# Tuning a minibinder against a DUF1566 domain-containing protein

The starting design is a 68-residue minibinder that lies against a DUF1566 domain-containing protein through its N-terminal loop, its strands and its tail. All structures and outcomes here are computational predictions, and none comes from an assay.

Target sequence: MSTTALQATFPAPDLSEGEIYVGVIANTAGELHHVVLLPGDNEGASWQDQMNWAKSVGGDLPTRIEHLFLLTNHRGQFERDAYWSNEPDTDPGYSGWAWFQYFDIGSQTSTRQSYELRARAVRRLSIQSFGNSDSAAPCSSEVSA

Starting binder: MKNFKLSEAAIKTIEDIIKELRSEEVEFVLVPTPEGSDDVDFVVIVRDENDNLKAYVKKGGKLTEYVN

The two are predicted to dock like this:
């Protein structure tokens, strides 16, 4: 049986039309947040243009971790193609590269930010059951189209 | 929908997964919604020393590497 109960109740995200509730991320530090996939699949553009596009639709590009989550549970919401993440490659010698998720074979790697890859956007809502909000702001009031 | 609620069983499963894999390099446990799941109970993400990520999926109480 449970040794110490976690808080079992969270504010549920309100979903707009076309949004898909993906699930909850929990890390070993006990931090939780909701992940919501936004409508729209933006065809090939540079990394910076896709970063700007994702912000313009009220979200962000997924992290590498969120891409793996999407690959395992929501693969059908993506074309069998490469999708930009929000993570630049920080290894020495890879300035100007960023990570992407390939939804055909599931690999993750980086390439030059000038390459034109697809993107989808997510939004995140912190859950306070494991502590204070880590996003610093209350639940976002940003609107998705 | 006003509140999202995890069952006691789901909370215990999250705690057990984190505890079982904590001595490994577990970084995240992901809980899919039932509506979005392809019979996957949980996804566990592990990060190695080279900053590579691997996903393990739990189905029916067994944790297996998700093969790309």
């Amino acid at each position: 049986m449970s040794t110490t109960a976690l808080q079992a109740t969270f504010p549920a995200p309100d979903l707009s039309e076309g949004e898909i509730y993906v699930g909850v991320i929990a890390n070993t530090a006990g931090e939780l947040h909701h992940v919501v996939l936004l409508p729209g699949d933006n065809e090939g553009a540079s990394w910076q243009d896709q970063m700007n596009w994702a912000k313009s639709v009220g979200g962000d590009l997924p992290t590498r971790i969120e891409h793996l989550f999407l690959l395992t549970n929501h693969r059908g919401q993506f074309e069998r193609d490469a999708y930009w993440s929000n993570e630049p490659d920080t290894d020495p010698g890879y300035s100007g590269w960023a990570w992407f998720q390939y939804f055909d074979i599931g690999s993750q790697t980086s390439t030059r930010q000038s390459y034109e890859l697809r993107a989808r956007a997510v939004r995140r809502l912190s859950i306070q059951s494991f502590g204070n909000s880590d996003s610093a702001a209350p639940c976002s009031s940003e609107v998705s189209a | 929908m006003k509140n999202f609620k995890l069952s006691e069983a789901a909370i215990k499963t999250i705690e057990d997964i984190i505890k079982e894999l904590r001595s490994e390099e577990v970084e995240f446990v992901l809980v899919p919604t039932p509506e979005g799941s392809d019979d996957v109970d949980f996804v566990v993400i592990v990060r190695d020393e080279n900053d590579n990520l691997k996903a393990y999926v739990k189905k029916g109480g067994k944790l297996t590497e998700y093969v790309n």

The binder's Lys2, Phe4 and Leu6 form backbone hydrogen bonds with the target's Ala12, Phe10 and Ala8. Binder Ile45, Leu53, Val57 and Tyr66 rest along the target helix carrying Ile65, Leu68, Leu71 and Thr72, and binder Asp51 forms a salt bridge with target Arg64.

Mutations are always in the binder. Each variant is built on and compared with the reference, the best design so far.

## 1. F28V/Y66L

Against the target, F28V/Y66L makes for a worse predicted binder. Phe28 only grazes target residues Ile25 to Asn27, while Tyr66 rests on target Leu71 and Thr72 and hydrogen bonds to Arg75. The variant has no reliable placement, and losing either ring could be responsible.

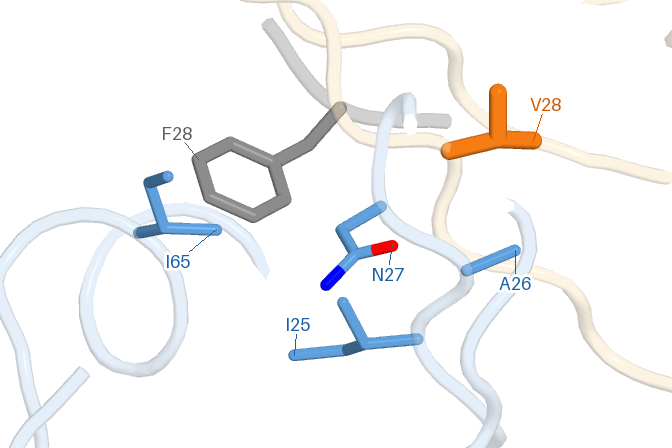
F28V beside target Ile25, Ala26 and Asn27, with the old side chain gray, the new one orange and target residues blue. The close-ups each come from a single predicted structure, whose polar contacts are dashed; the text goes by what most predictions agree on, which may be fewer bonds.

## 2. F28V/L30N

For binding to the target, F28V/L30N is predicted to be detrimental. Leu30 lightly touches target Val24 and Phe69, greasy neighbors that offer an amide little. That mismatch may contribute, though Phe28 changes too and the resulting pose is uncertain.

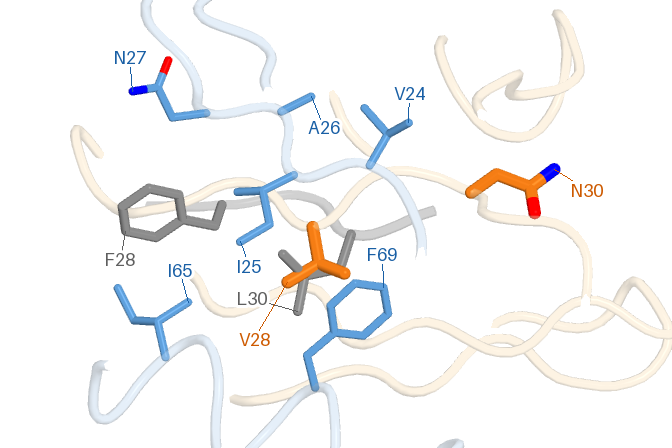
F28V/L30N overlaid on the earlier pose, near target Val24, Ile25 and Phe69.

## 3. M1F/E15A

The M1F/E15A variant loses predicted affinity. Met1 just reaches target Ala12 and Asp14, and Glu15 brushes target Leu6. Such marginal contacts don't explain why the model can no longer settle on a pose.

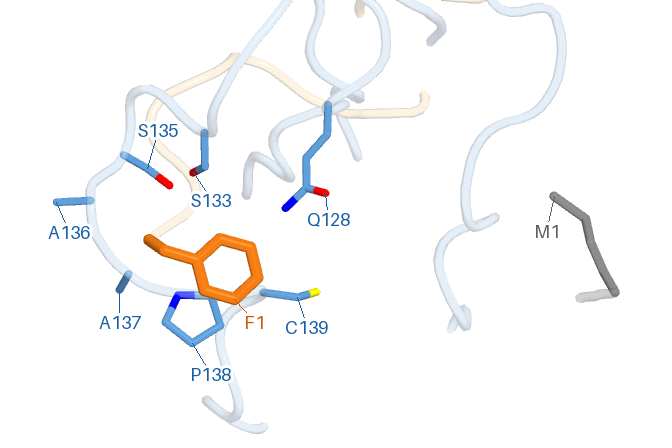
M1F overlaid on the earlier pose, with target Gln128, Ser133 and Pro138.

## 4. D38S/V57A

The model says D38S/V57A weakens the interface. Asp38 has no lasting target contact, whereas Val57 sits against target Thr72. Alanine may be too short to keep that packing, but the new arrangement is unresolved.

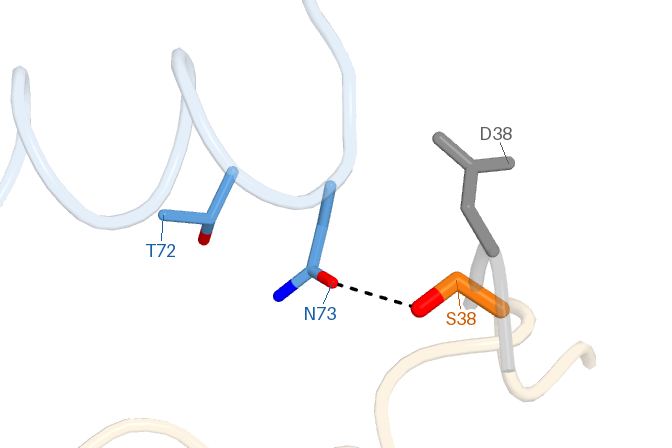
D38S with target Thr72 and Asn73.

## 5. L30E/A55G

The expected consequence of L30E/A55G is weakened binding, with no dependable pose. Glutamate brings a charge to a position beside target Val24 and Phe69. Glycine removes a methyl group that skims target Thr72 and may also loosen the binder's third strand.

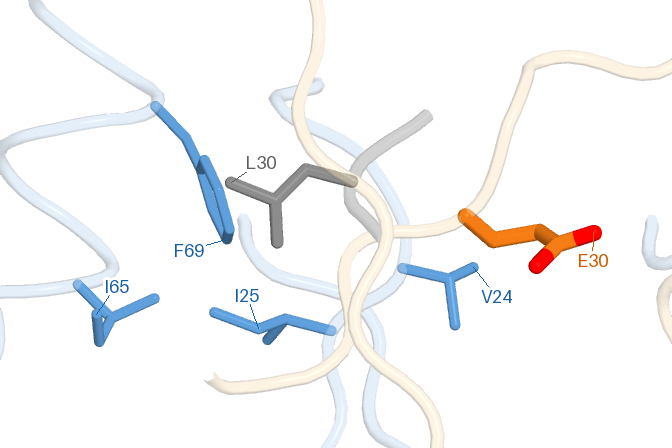
L30E near target Val24, Ile25 and Phe69.

## 6. T33S/A55L

T33S/A55L makes for a worse binder in the model. Thr33 holds no consistent target contact, and Ala55 only skims target Thr72. Leucine might crowd that helix, but with the placement in doubt, this is a guess.

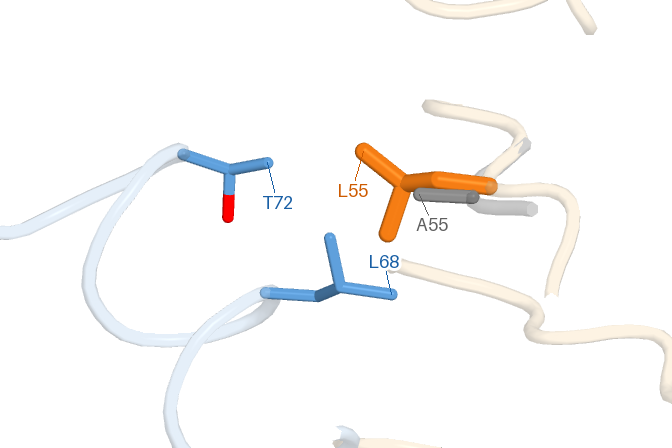
A55L facing target Leu68 and Thr72.

## 7. E27D/L53E

For predicted binding, E27D/L53E is detrimental. Glu27 hardly meets target Asn27, while Leu53 lies against target Arg64 and Ile65. Glutamate might seem a natural partner for arginine, but it sacrifices nonpolar packing, and no credible pose emerges to show a salt bridge.

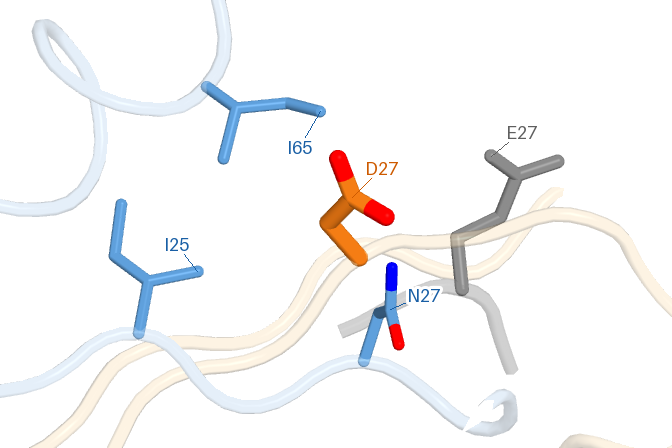
E27D overlaid on the earlier pose, beside target Ile25, Asn27 and Ile65.

## 8. L6I/F28N

The L6I/F28N variant is computed to lose affinity, and its pose is unclear. Binder Leu6 pairs its backbone with target Ala8 and leans on Phe10, a fit that isoleucine's branching could disturb. Asparagine meanwhile removes the ring near target Ile25.

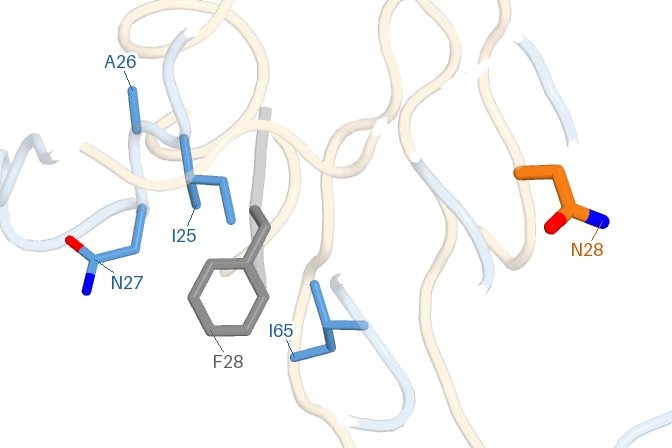
F28N overlaid on the earlier pose, by target Ile25, Ala26 and Asn27.

## 9. F4M/R47E

The model says F4M/R47E weakens the interface, leaving no trustworthy placement. Phe4 nestles among target Phe10, Ala12, Tyr21 and His34, where flexible methionine may fit less well. Reversing Arg47's charge should relieve repulsion from target Arg64, but any such benefit is hidden in this pair.

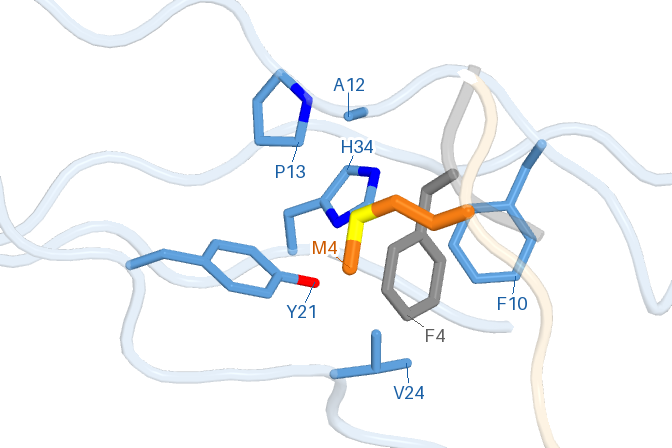
F4M among target Phe10, Ala12, Tyr21 and His34.

## 10. L30A/P32Y

The predicted consequence of L30A/P32Y is weakened binding. Alanine trims the side chain near target Val24 and Phe69, and tyrosine adds bulk where Pro32 grazes target Gly23. The model cannot place this variant securely, so neither effect is established.

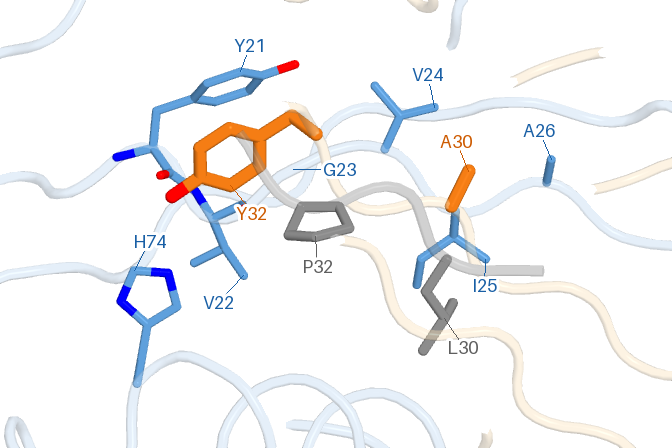
L30A/P32Y overlaid on the earlier pose, along target Tyr21 to Ala26.

## 11. K2E/Y66F

Against the target, K2E/Y66F makes for a better predicted binder and becomes the reference. Glu2 keeps the backbone hydrogen bond with target Ala12. Phe66 still rests on target Leu71 and Thr72 but loses the bond to Arg75, so the hydroxyl appears dispensable. Neither site gains a contact that explains the improvement.

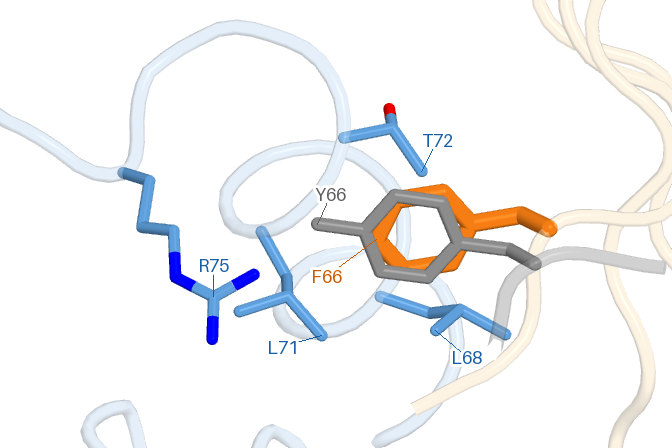
Y66F with target Leu71, Thr72 and Arg75.

## 12. F4W/F28H

For binding to the target, F4W/F28H is modelled as detrimental. In the current reference, Phe4 leans on target Phe10, and Phe28 pairs its backbone with target Ala26. Tryptophan's bulk or histidine's polarity could upset these contacts, but the new pose is too uncertain to tell.

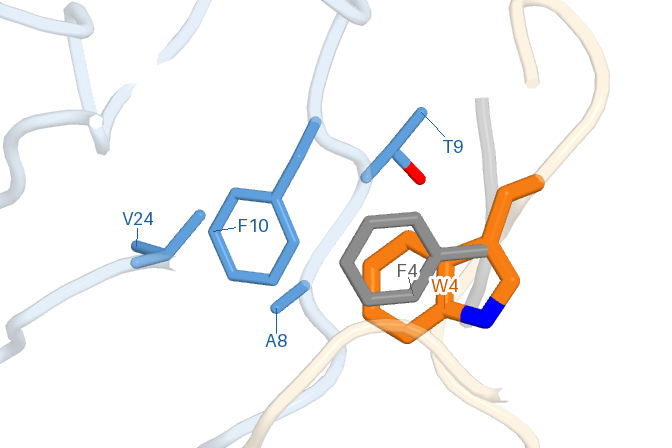
F4W overlaid on the earlier pose, near target Ala8, Phe10 and Val24.

## 13. K54M/F66N

The K54M/F66N variant loses a great deal of predicted affinity and has no clear pose. Lys54 only brushes target Leu68, so the likelier cause is replacing Phe66, which covers target Leu71 and Thr72, with a small polar residue. The earlier Y66L pair is also consistent with a preference for a ring.

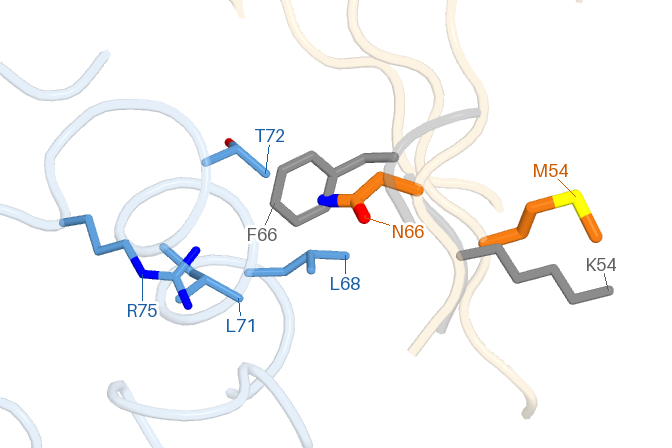
K54M/F66N with target Leu68, Leu71 and Thr72.

## 14. F4V/K58Y

The model says F4V/K58Y strengthens the interface, and both mutations carry forward. Where Phe4 rested against target Phe10, Val4 makes a backbone hydrogen bond to it. Valine favors extended backbones, which may help that pairing. Position 58 has no persistent target contact before or after, though an indirect effect is possible.

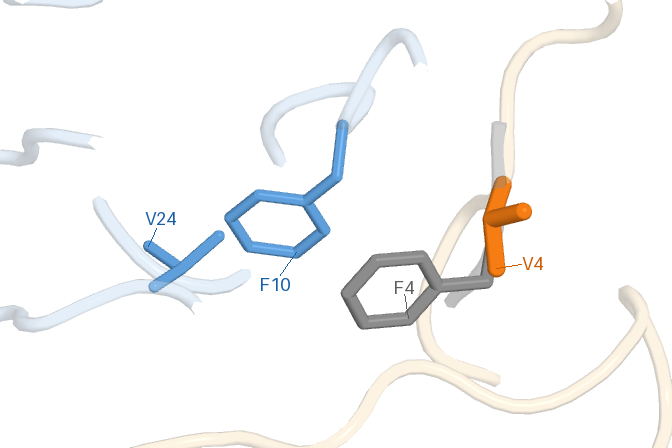
F4V beside target Phe10 and Val24.

## 15. L30M/A55M

The expected consequence of L30M/A55M is greatly weakened binding. Leu30 now touches target Phe10 and pairs its backbone with Val24, while Ala55 sits against target Leu68. The methionines keep both sites nonpolar, yet the pose becomes unreliable, suggesting that shape matters too.

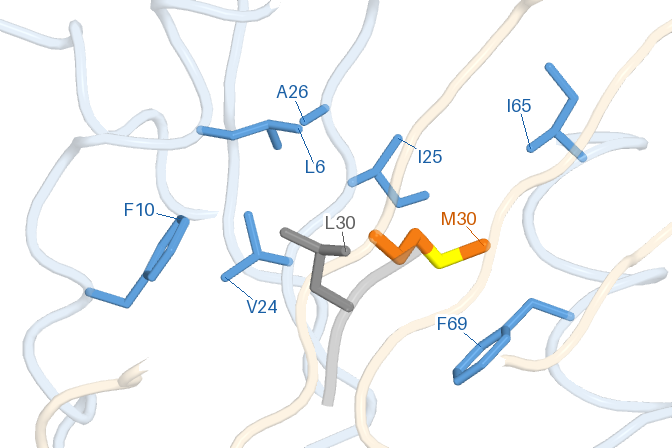
L30M overlaid on the earlier pose, near target Phe10, Val24 and Phe69.

## 16. F28G/L53I

F28G/L53I makes for a far worse predicted binder, with no convincing placement. Phe28 both rests on and hydrogen bonds to target Ala26, and glycine strips its side chain and may slacken the strand. Isoleucine also reshapes the residue that meets target Arg64 and Ile65.

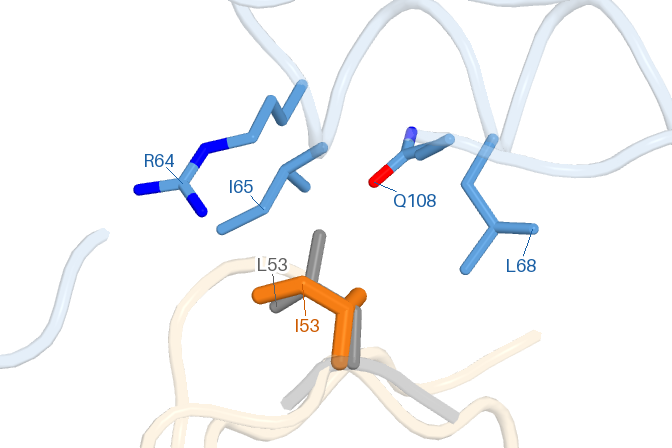
L53I facing target Arg64, Ile65 and Leu68.

## 17. M1Q/F28Y

For predicted binding, M1Q/F28Y is about neutral, so the reference stands. Gln1 gives up Met1's contact with target Ala12. Tyr28 lies against target Ile25, Asn27 and Ile65, while the backbone bond to target Ala26 passes to binder Val29. Binder Val31 pairs with target Val24, but Val29 loses its packing against target Ile25 and Phe69. Gains and losses seem to cancel.

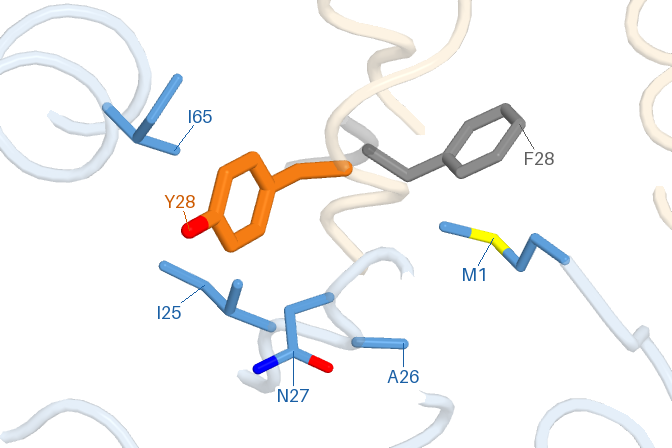
F28Y with the old binder overlaid on the new pose, near target Ile25, Asn27 and Ile65.

## 18. L30I/P32V

The L30I/P32V variant gains a great deal of predicted affinity and becomes the reference. The pose shifts: Leu30 paired with target Val24, but Ile30 pairs with Ala26. Val32 takes over the bond to Val24, whereas Pro32 had rested on target Tyr21. Proline has no backbone NH to donate, and isoleucine and valine both favor strands, so the mutations plausibly improve strand pairing together.

Elsewhere, binder Asn3, Leu6 and Arg22 gain hydrogen bonds to the backbone of target Ala12, Ala8 and Thr28, respectively. Contacts with target Thr3, Gln7 and Thr9 from binder Glu15, Ile11 and Asn3 are lost.

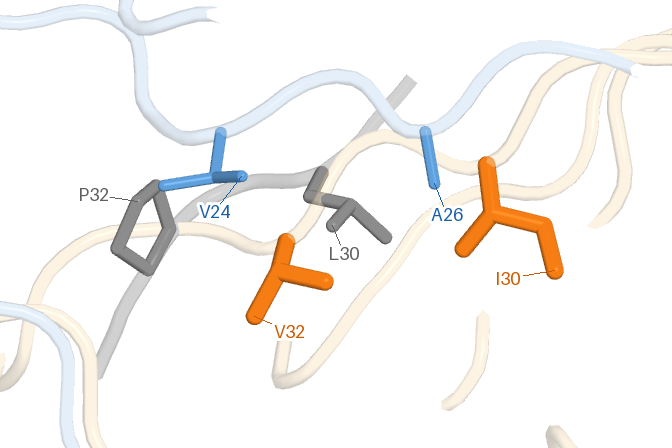
L30I/P32V with the old binder overlaid on the new pose, beside target Val24 and Ala26.

## What this target wants

The best design overall carries K2E/F4V/L30I/P32V/K58Y/Y66F. It is predicted to bind far better than the start, and the model is confident in its interface.

Final binder: MENVKLSEAAIKTIEDIIKELRSEEVEFVIVVTPEGSDDVDFVVIVRDENDNLKAYVYKGGKLTEFVN

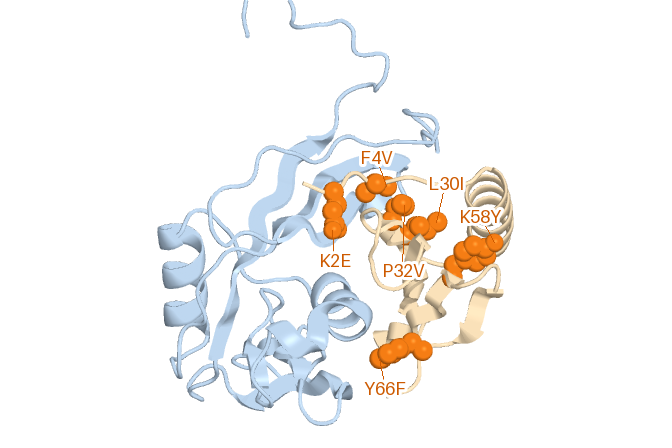
The final complex, with the target pale blue, the binder pale orange and the side chains that differ from the start as orange spheres.

The predictions favor backbone pairing in two places. Binder Val4 and Leu6 pair with target Phe10 and Ala8, and binder Phe28, Ile30 and Val32 pair with target Thr28, Ala26 and Val24. Branched, strand-forming side chains suit positions 4, 30 and 32, and a phenylalanine or tyrosine ring suits position 28.

They also favor nonpolar cover for target Ile65, Leu68 and Phe69, supplied by binder Val29, Val31, Val43, Ile45, Leu53 and a small Ala55. Binder Phe66 puts a ring over target Leu71 and Thr72, and binder Asp51 keeps its salt bridge with target Arg64.

The predictions lean against proline at binder position 32, polar or charged residues at 30, 53 and 66, small residues at 28, and resizing Ala55. Since every variant changes two residues, these preferences are inferred from pairs, and none is established for a single mutation.